# Tuning a minibinder against 6-carboxy-5,6,7,8-tetrahydropterin synthase

The target was 6-carboxy-5,6,7,8-tetrahydropterin synthase from Cytophagales. Its site combined a hydrophobic helical patch with strands and loops bearing both polar and nonpolar side chains.

Target sequence, possibly one domain of the enzyme: MLSITKEFRFEAAHRISNHGGDCKNLHGHSYILYVTVSAEEPDEQDMLIDFKLLKSIVKEQVLNHFDHVLILKRNKPNEALQALTDQKICWFEHEPTVERMLLFIRDALIHALPTTVQLYKLKLYETASSFGEWENKP

The binder had 77 residues, forming two helices joined by an acidic loop.

Starting sequence: QKKKLTKKDLAAIQNMIKSLKKFENFFKRKKEDEDDDDDDDDDGEEDEESRAMMQALAEDFNKHLEAFDKIVEKLSQ

The two are predicted to dock like this:
């Protein structure tokens, strides 16, 4: 099994409800996303996938949704904010934790990648020392 | 049972609008820079300044959040 990884960066702010519901502070992060794809063999051009193609897929499917936005769970307080701003909001039906963001990214990329490769791993850093990870395990 | 907005409620809403406008302006400026240069490998040093600015914007937003959430709760009753 052969794999390649490309690094992506984006900036967003999100709110996570705490247990008890009183502290719903906004937190801004410079996220770092690693996308790993795999195949058994290179293609006819000796690549798994062109890095420029991978970049364009991730930009269209992920970065256009997450970069330079507020990421908010759809609920009454957060929907009230929408009326106050033209700032783009990315709406989640669950708390926009790093875990839920990873699941969104997984679903978007699985369907967008060429059939010659598989999405193998995602790693999403929220801070320099804190990350979530998804792996494509049989 | 009060559904009427007080003068303090209106000031709190105005503060939230101003805070959200700062985020809008910050994100708009960053997006325009990225769109102008799609093959740029310039990484690293801007990230620390951007992170600090975003933290400051988040702190400004959070100052008004409790007052705003109380207004939303009042209007929902």
């Amino acid at each position: 099994m052969l794999s390649i990884t490309k690094e992506f960066r984006f900036e967003a702010a999100h709110r996570i409800s705490n247990h008890g519901g009183d502290c719903k502070n906004l937190h801004g992060h410079s996220y770092i996303l690693y996308v790993t794809v795999s195949a058994e063999e290179p293609d006819e051009q000796d690549m798994l996938i062109d890095f420029k193609l991978l970049k364009s897929i991730v930009k269209e499917q992920v970065l256009n949704h997450f970069d330079h936005v507020l990421i908010l769970k759809r609920n009454k307080p957060n929907e009230a904010l929408q009326a106050l701003t033209d700032q783009k909001i990315c709406w989640f039906e669950h708390e926009p934790t790093v875990e839920r963001m990873l699941l969104f990214i997984r679903d978007a990329l699985i369907h967008a990648l060429p059939t010659t490769v598989q999405l193998y791993k995602l790693k999403l850093y929220e801070t320099a020392s804190s990350f979530g990870e998804w792996e494509n395990k049989p | 049972q009060k559904k009427k907005l007080t003068k303090k409620d209106l000031a709190a809403i105005q503060n939230m609008i101003k805070s959200l406008k700062k985020f809008e302006n910050f994100f708009k400026r960053k997006k325009e820079d990225e769109d102008d240069d799609d093959d740029d490998d310039d990484d690293g040093e801007e990230d620390e300044e951007s992170r600090a600015m975003m933290q400051a914007l988040a702190e400004d937003f959070n100052k008004h959040l409790e007052a705003f959430d109380k207004i939303v709760e009042k209007l929902s009753q």

All structures were computed, and every verdict on binding reflects a prediction model's assessment of the interface rather than a measurement. Each design was built on the best so far, called the parent. Below, the enzyme's residues are marked "target"; all others belong to the binder.

## Design 1

Four replacements came together: Asp38→Glu, Met54→Asn, Asp69→Glu and Ser76→Glu. Asp38 had a backbone hydrogen bond to target Lys55, Met54 rested against target Glu11, Gly28 and His29, Asp69 paired with target Arg15, and Ser76 grazed target Lys76.

The ranking hardly moved, so the parent stayed. Asn54 hydrogen-bonded to target Glu11 and the backbone of target Ala12 and His29, perhaps compensating for lost packing. The glutamates kept their predecessors' partners.

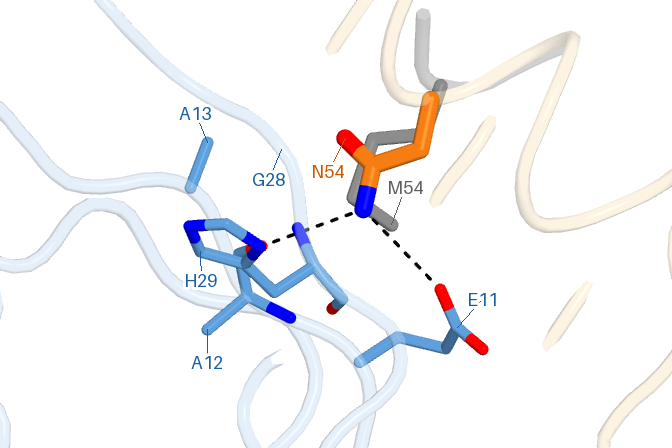
Met54→Asn (old side chain gray, new orange) beside target Glu11, Ala12, Gly28 and His29 (blue). Each close-up shows one of several predicted models, with close polar atoms joined by dashes; a bond that most other predictions lack is treated as absent in the text.

## Design 2

This design combined Glu24→Asp, Lys30→Ile, Asp38→Tyr and Phe68→Tyr. Glu24 had adjoined target Asp86 and Gln87, Lys30 target His68, and Asp38 target Lys55. Phe68 covered the hydrophobic patch of target Ala80, Leu81 and Leu84.

The modelled interface deteriorated, and the replacements were dropped. Asp24 and Tyr68 gained hydrogen bonds to target Thr85 and Ala80 respectively, but Tyr38 lost the bond to target Lys55. That loss, or a hydroxyl on a nonpolar surface, may have outweighed the additions.

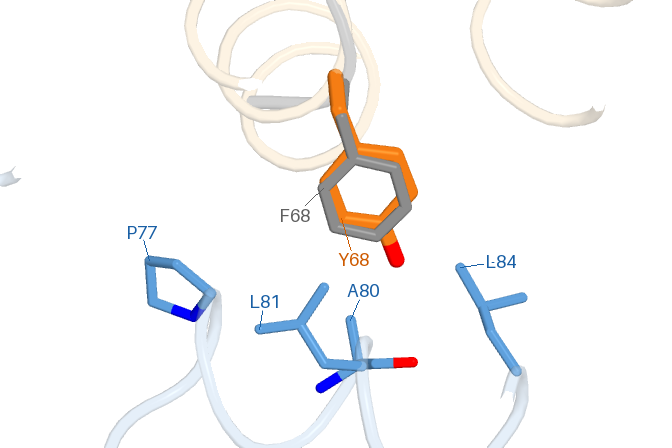
Phe68→Tyr against target Ala80, Leu81 and Leu84.

## Design 3

Arg51→Tyr changed a second-helix residue that only brushed target Ser30.

It ranked level with the parent and was not kept. The ring merely skimmed target Gly28 and Ser30, probably burying too little surface to matter.

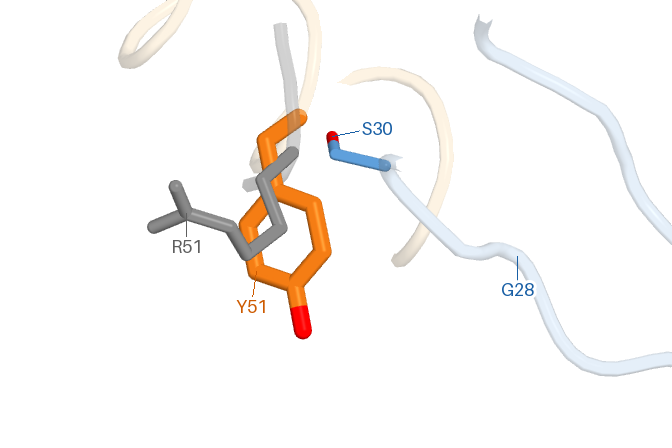
Arg51→Tyr near target Gly28 and Ser30.

## Design 4

Lys70→Asp reversed a second-helix charge that had no consistent target partner.

The prediction was essentially unchanged, and the parent remained. Asp70 found no partner either, which likely explains the indifference.

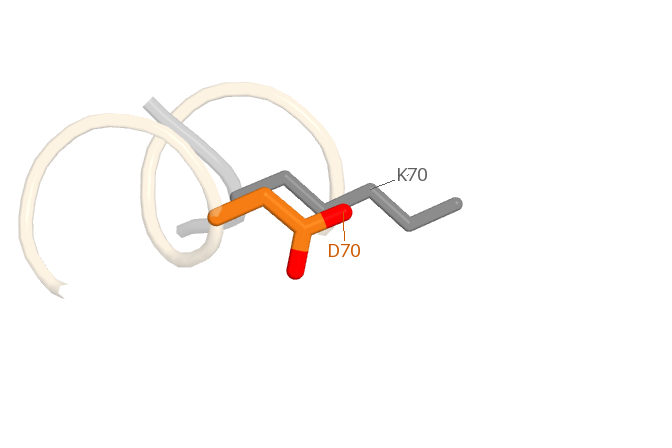
Lys70→Asp, with no target residue close enough to draw.

## Design 5

Lys30→Arg altered a first-helix residue lying against target His68.

No clear predicted gain or loss followed, so lysine stayed. Arg30 kept that contact and added a salt bridge to target Glu11. Such pairs often yield little, because both charges must shed water to meet.

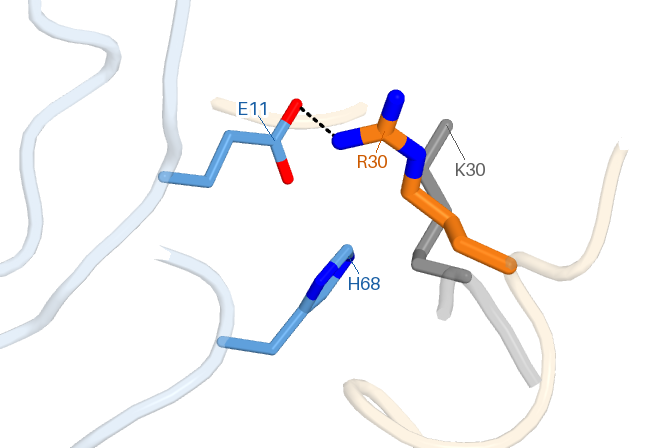
Lys30→Arg with target Glu11 and His68.

## Design 6

The replacements were Phe27→Ile, Lys31→Ile, Ala58→Leu and Leu65→Asp. Phe27 had nestled among target Ala12, His68, Val69 and Gln87. Lys31 touched target His68, Ala58 target Leu26, and Leu65 target Arg15 and Lys24.

The design ranked far worse and was discarded. The binder could not be placed reliably, leaving its new contacts unknown. Losing the well-surrounded aromatic ring was one plausible cause among several.

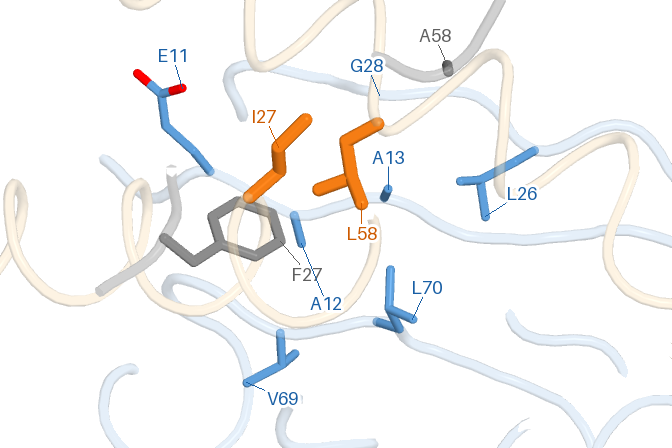
Phe27→Ile and Ala58→Leu, overlaid on the parent's pose, near target Ala12, Leu26 and Val69.

## Design 7

Phe23→Leu accompanied Asp69→Phe. On the first helix, Phe23 had touched target Ala13 and Leu26; on the second, Asp69 formed a salt bridge with target Arg15.

The modelled interface improved, making this the new parent. Leu23 met target Leu70, while Phe69 lay against target Arg15 and Pro77. Arginine and proline both offer surfaces for a ring, so packing may have served better than charge pairing, although neither replacement was tested alone.

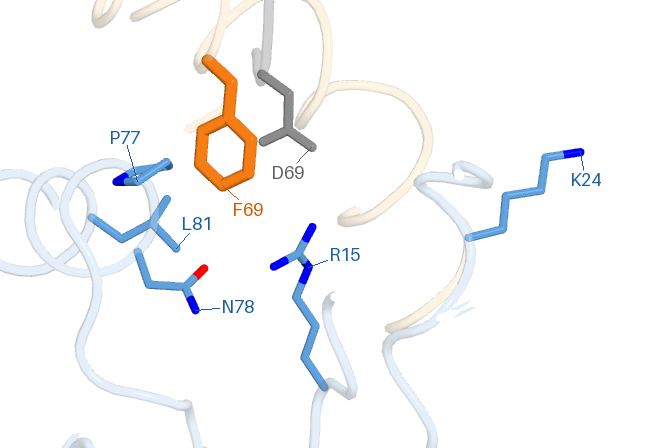
Asp69→Phe beside target Arg15, Pro77 and Leu81.

## Design 8

Next came Leu20→Ser, Phe27→Met, Glu34→Thr and Asn62→Phe. Leu20 had contacted target Leu84 and Thr85, Phe27 sat by target His68 and Val69, Glu34 lay near the like-charged target Asp67, and Asn62 hydrogen-bonded to the backbone of target Leu26.

The predicted loss was large, and the parent stood. No dependable pose emerged. Removing a hydrophobic contact, a ring and a hydrogen-bonding amide together may have left too little to position the binder.

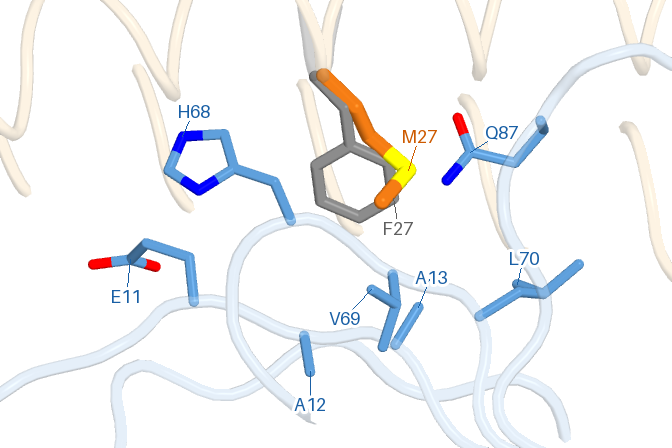
Phe27→Met, overlaid on the parent's pose, among target His68, Val69 and Gln87.

## Design 9

Phe61→Ile shrank a second-helix side chain resting on target Leu26.

The result was superior by the score and became the parent. Ile61 still touched target Leu26, while Met54 reached target His29 and Ala58 reached target His27. The smaller side chain possibly let the helix settle against that strand.

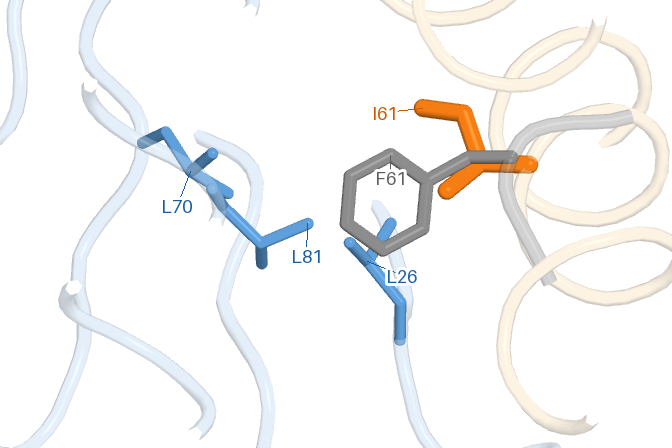
Phe61→Ile with target Leu26, Leu70 and Leu81.

## Design 10

This design carried Phe26→Trp, Glu34→Val, Arg51→Ile and Leu65→Tyr. Phe26 and Arg51 had grazed target Glu11 and Ser30 respectively, Glu34 was near target Asp67, and Leu65 touched target Cys23 and Leu81.

It ranked worse and was set aside. Tyr65 hydrogen-bonded to target Asn78, but the binder shifted, and Met54 and Ala58 lost strand contacts. The bulkier tyrosine may have displaced the helix.

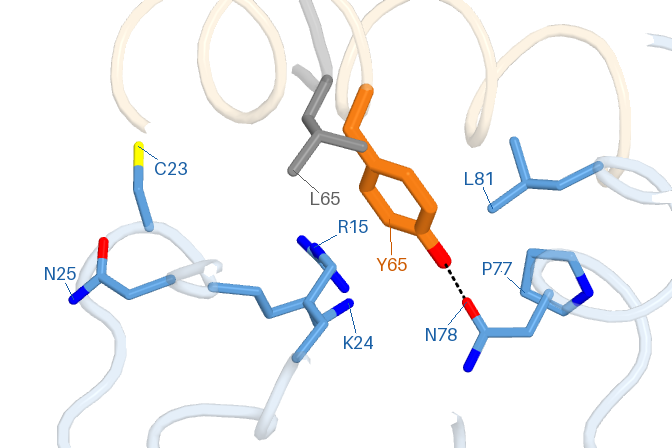
Leu65→Tyr among target Arg15, Cys23, Asn78 and Leu81.

## Design 11

Glu24→Ser, Lys30→Arg, Arg51→Tyr and Ala58→Ile were combined. Glu24 had faced the similarly acidic target Asp86, Lys30 touched target His68, Arg51 skimmed target Ser30, and Ala58 met target Leu26 and His27.

The score showed a near tie, leaving the parent in place. Ser24 hydrogen-bonded to target Asp86, which also paired with binder Lys21, and Ile58 contacted target Ala13 and Leu26. Met16, however, lost its packing against target Leu81 and Leu84, possibly offsetting these additions.

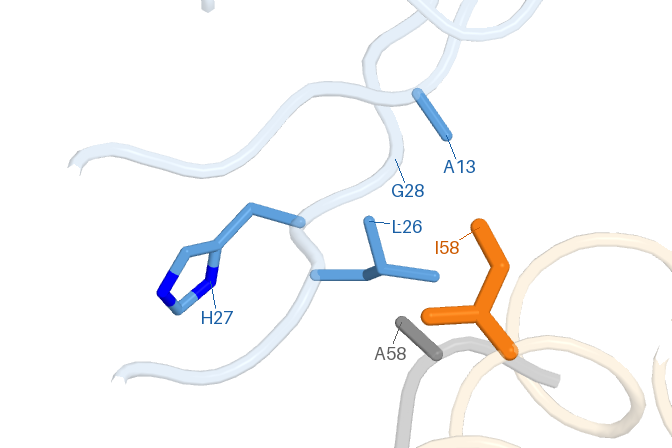
Ala58→Ile beside target Ala13, Leu26 and His27.

## Design 12

Phe27→Leu was paired with Ser50→Asp. Phe27 had contacted target Glu11, Ala12, His68, Val69 and Gln87, whereas Ser50 scarcely reached target Glu11.

The modelled interface deteriorated sharply, and neither replacement was kept. Leu27 retained only target His68 and Val69, and Asp50 put negative charge beside target Glu11. Poorer packing and repulsion could both have contributed.

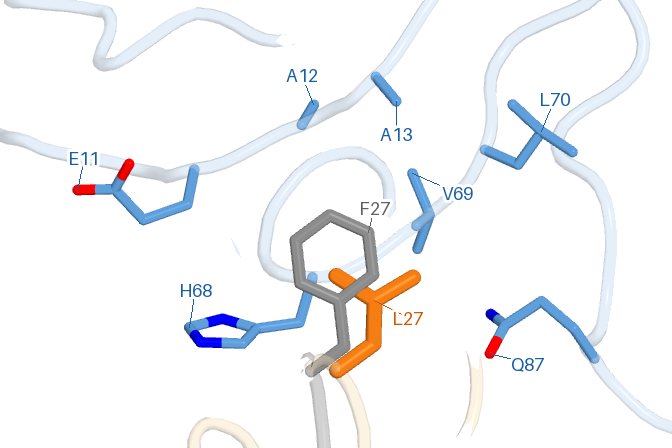
Phe27→Leu among target Glu11, Ala12, His68, Val69 and Gln87.

## Design 13

Glu24→Ser, Arg51→Tyr and Ala58→Ile returned, now with Asp33→Glu. The first three positions had adjoined target Asp86, Ser30 and Leu26 respectively; Asp33 lacked a regular partner.

A predicted gain made this the parent. Ser24 and Lys21 again engaged target Asp86, Ile58 reached target Ala13, Tyr51 rested on target Ser30, and Gln55 bonded to the backbone of target Gly28. Reduced repulsion and fuller packing plausibly helped. Yet Glu33 made no lasting contact, and the contacts do not clearly explain the difference from design 11.

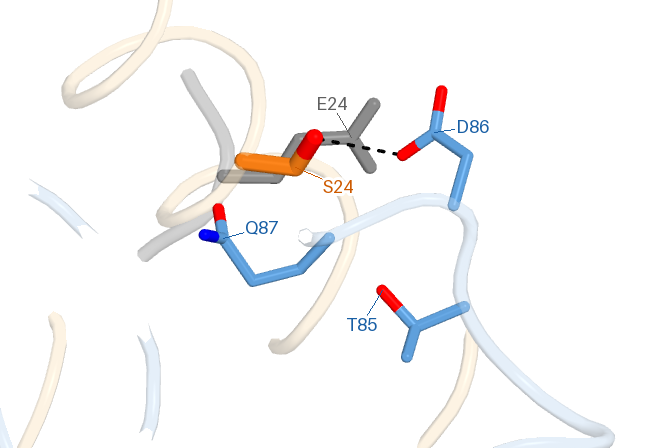
Glu24→Ser beside target Thr85, Asp86 and Gln87.

## Design 14

Glu34→His removed a first-helix negative charge near target Glu11 and Asp67.

The modelled interface held steady, and the parent was retained. His34 hydrogen-bonded to target Asp67, but trading repulsion for a bond apparently mattered little here.

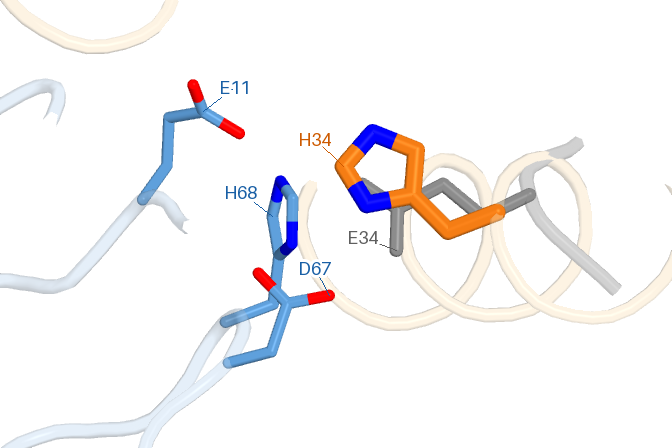
Glu34→His near target Glu11, Asp67 and His68.

## Design 15

The replacements were Met16→Gln, Asp39→Glu, Phe68→Leu and Phe69→Asn. Met16 had brushed the hydrophobic patch that Phe68 covered, Asp39 had a backbone hydrogen bond to target Lys55, and Phe69 spanned target Arg15, Cys23, Pro77 and Leu81.

Inferior by the score, the design was dropped. Gln16 leaned on the patch and Glu39 formed a salt bridge with target Lys55, but Leu68 missed target Ala80 and Asn69 made only glancing contacts. Losing the neighbouring rings probably outweighed the additions.

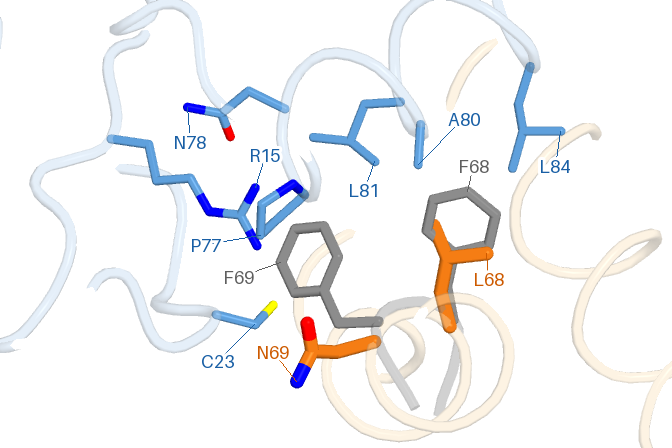
Phe69→Asn and Phe68→Leu facing target Arg15, Pro77, Ala80, Leu81 and Leu84.

## Design 16

Asp41→Thr, Gln55→Leu, Ile61→Met and Phe68→Leu were made together. Asp41, in the loop, had no stable partner. Gln55 bonded to target Gly28, Ile61 touched target Leu26, and Phe68 covered the hydrophobic patch.

There was a predicted loss, so the parent stayed. Met61 still met target Leu26, but Leu55 lacked the hydrogen bond and Leu68 again fell short of target Ala80. Either loss could have contributed.

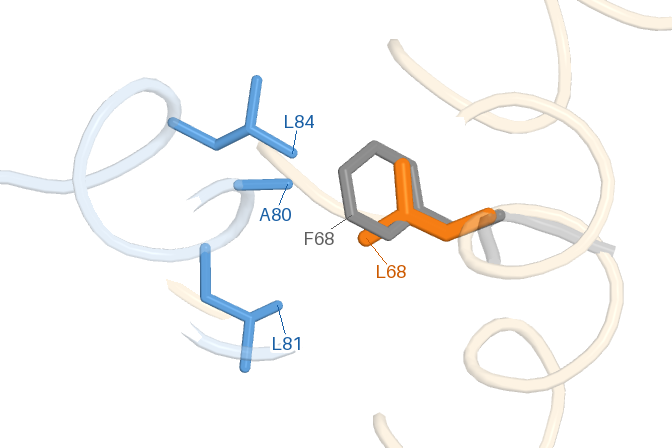
Phe68→Leu against target Ala80, Leu81 and Leu84.

## The resulting binder

Design 13 was the best overall and ranked far better than the start, with a confidently predicted interface. It carried Phe23→Leu, Glu24→Ser, Asp33→Glu, Arg51→Tyr, Ala58→Ile, Phe61→Ile and Asp69→Phe.

Final sequence: QKKKLTKKDLAAIQNMIKSLKKLSNFFKRKKEEEDDDDDDDDDGEEDEESYAMMQALIEDINKHLEAFFKIVEKLSQ

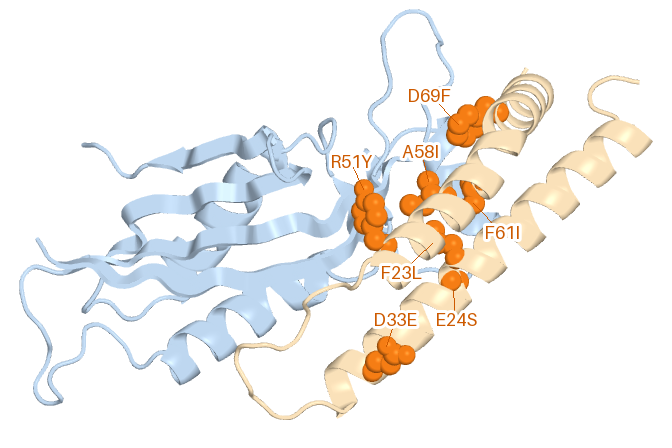
The final complex, with target pale blue, binder pale orange and side chains differing from the start as orange spheres.

## What this target wants

The predictions favored phenylalanine at binder position 27, against target His68, Val69 and Gln87; at 68, over target Ala80, Leu81 and Leu84; and at 69, by target Arg15 and Pro77. Every design replacing Phe27 ranked far worse, and every one replacing Phe68 ranked worse, though other replacements always came along.

Around target Leu26, they favored medium-sized hydrophobic side chains: isoleucine at 61, the only gain traced to a single replacement, and more tentatively at 58. The best model also kept Leu20 against target Leu84, used Gln55 and Asn62 to bond to target backbone, and met target Asp86 with Lys21 and a small, neutral Ser24.

The grouped results suggested avoiding aspartate at 50, beside target Glu11, and aspartate or tyrosine at 65. An extra salt bridge or hydrogen bond at 30 or 34 brought no clear predicted benefit, and new polar contacts did not rescue designs that gave up aromatic packing at 68 and 69.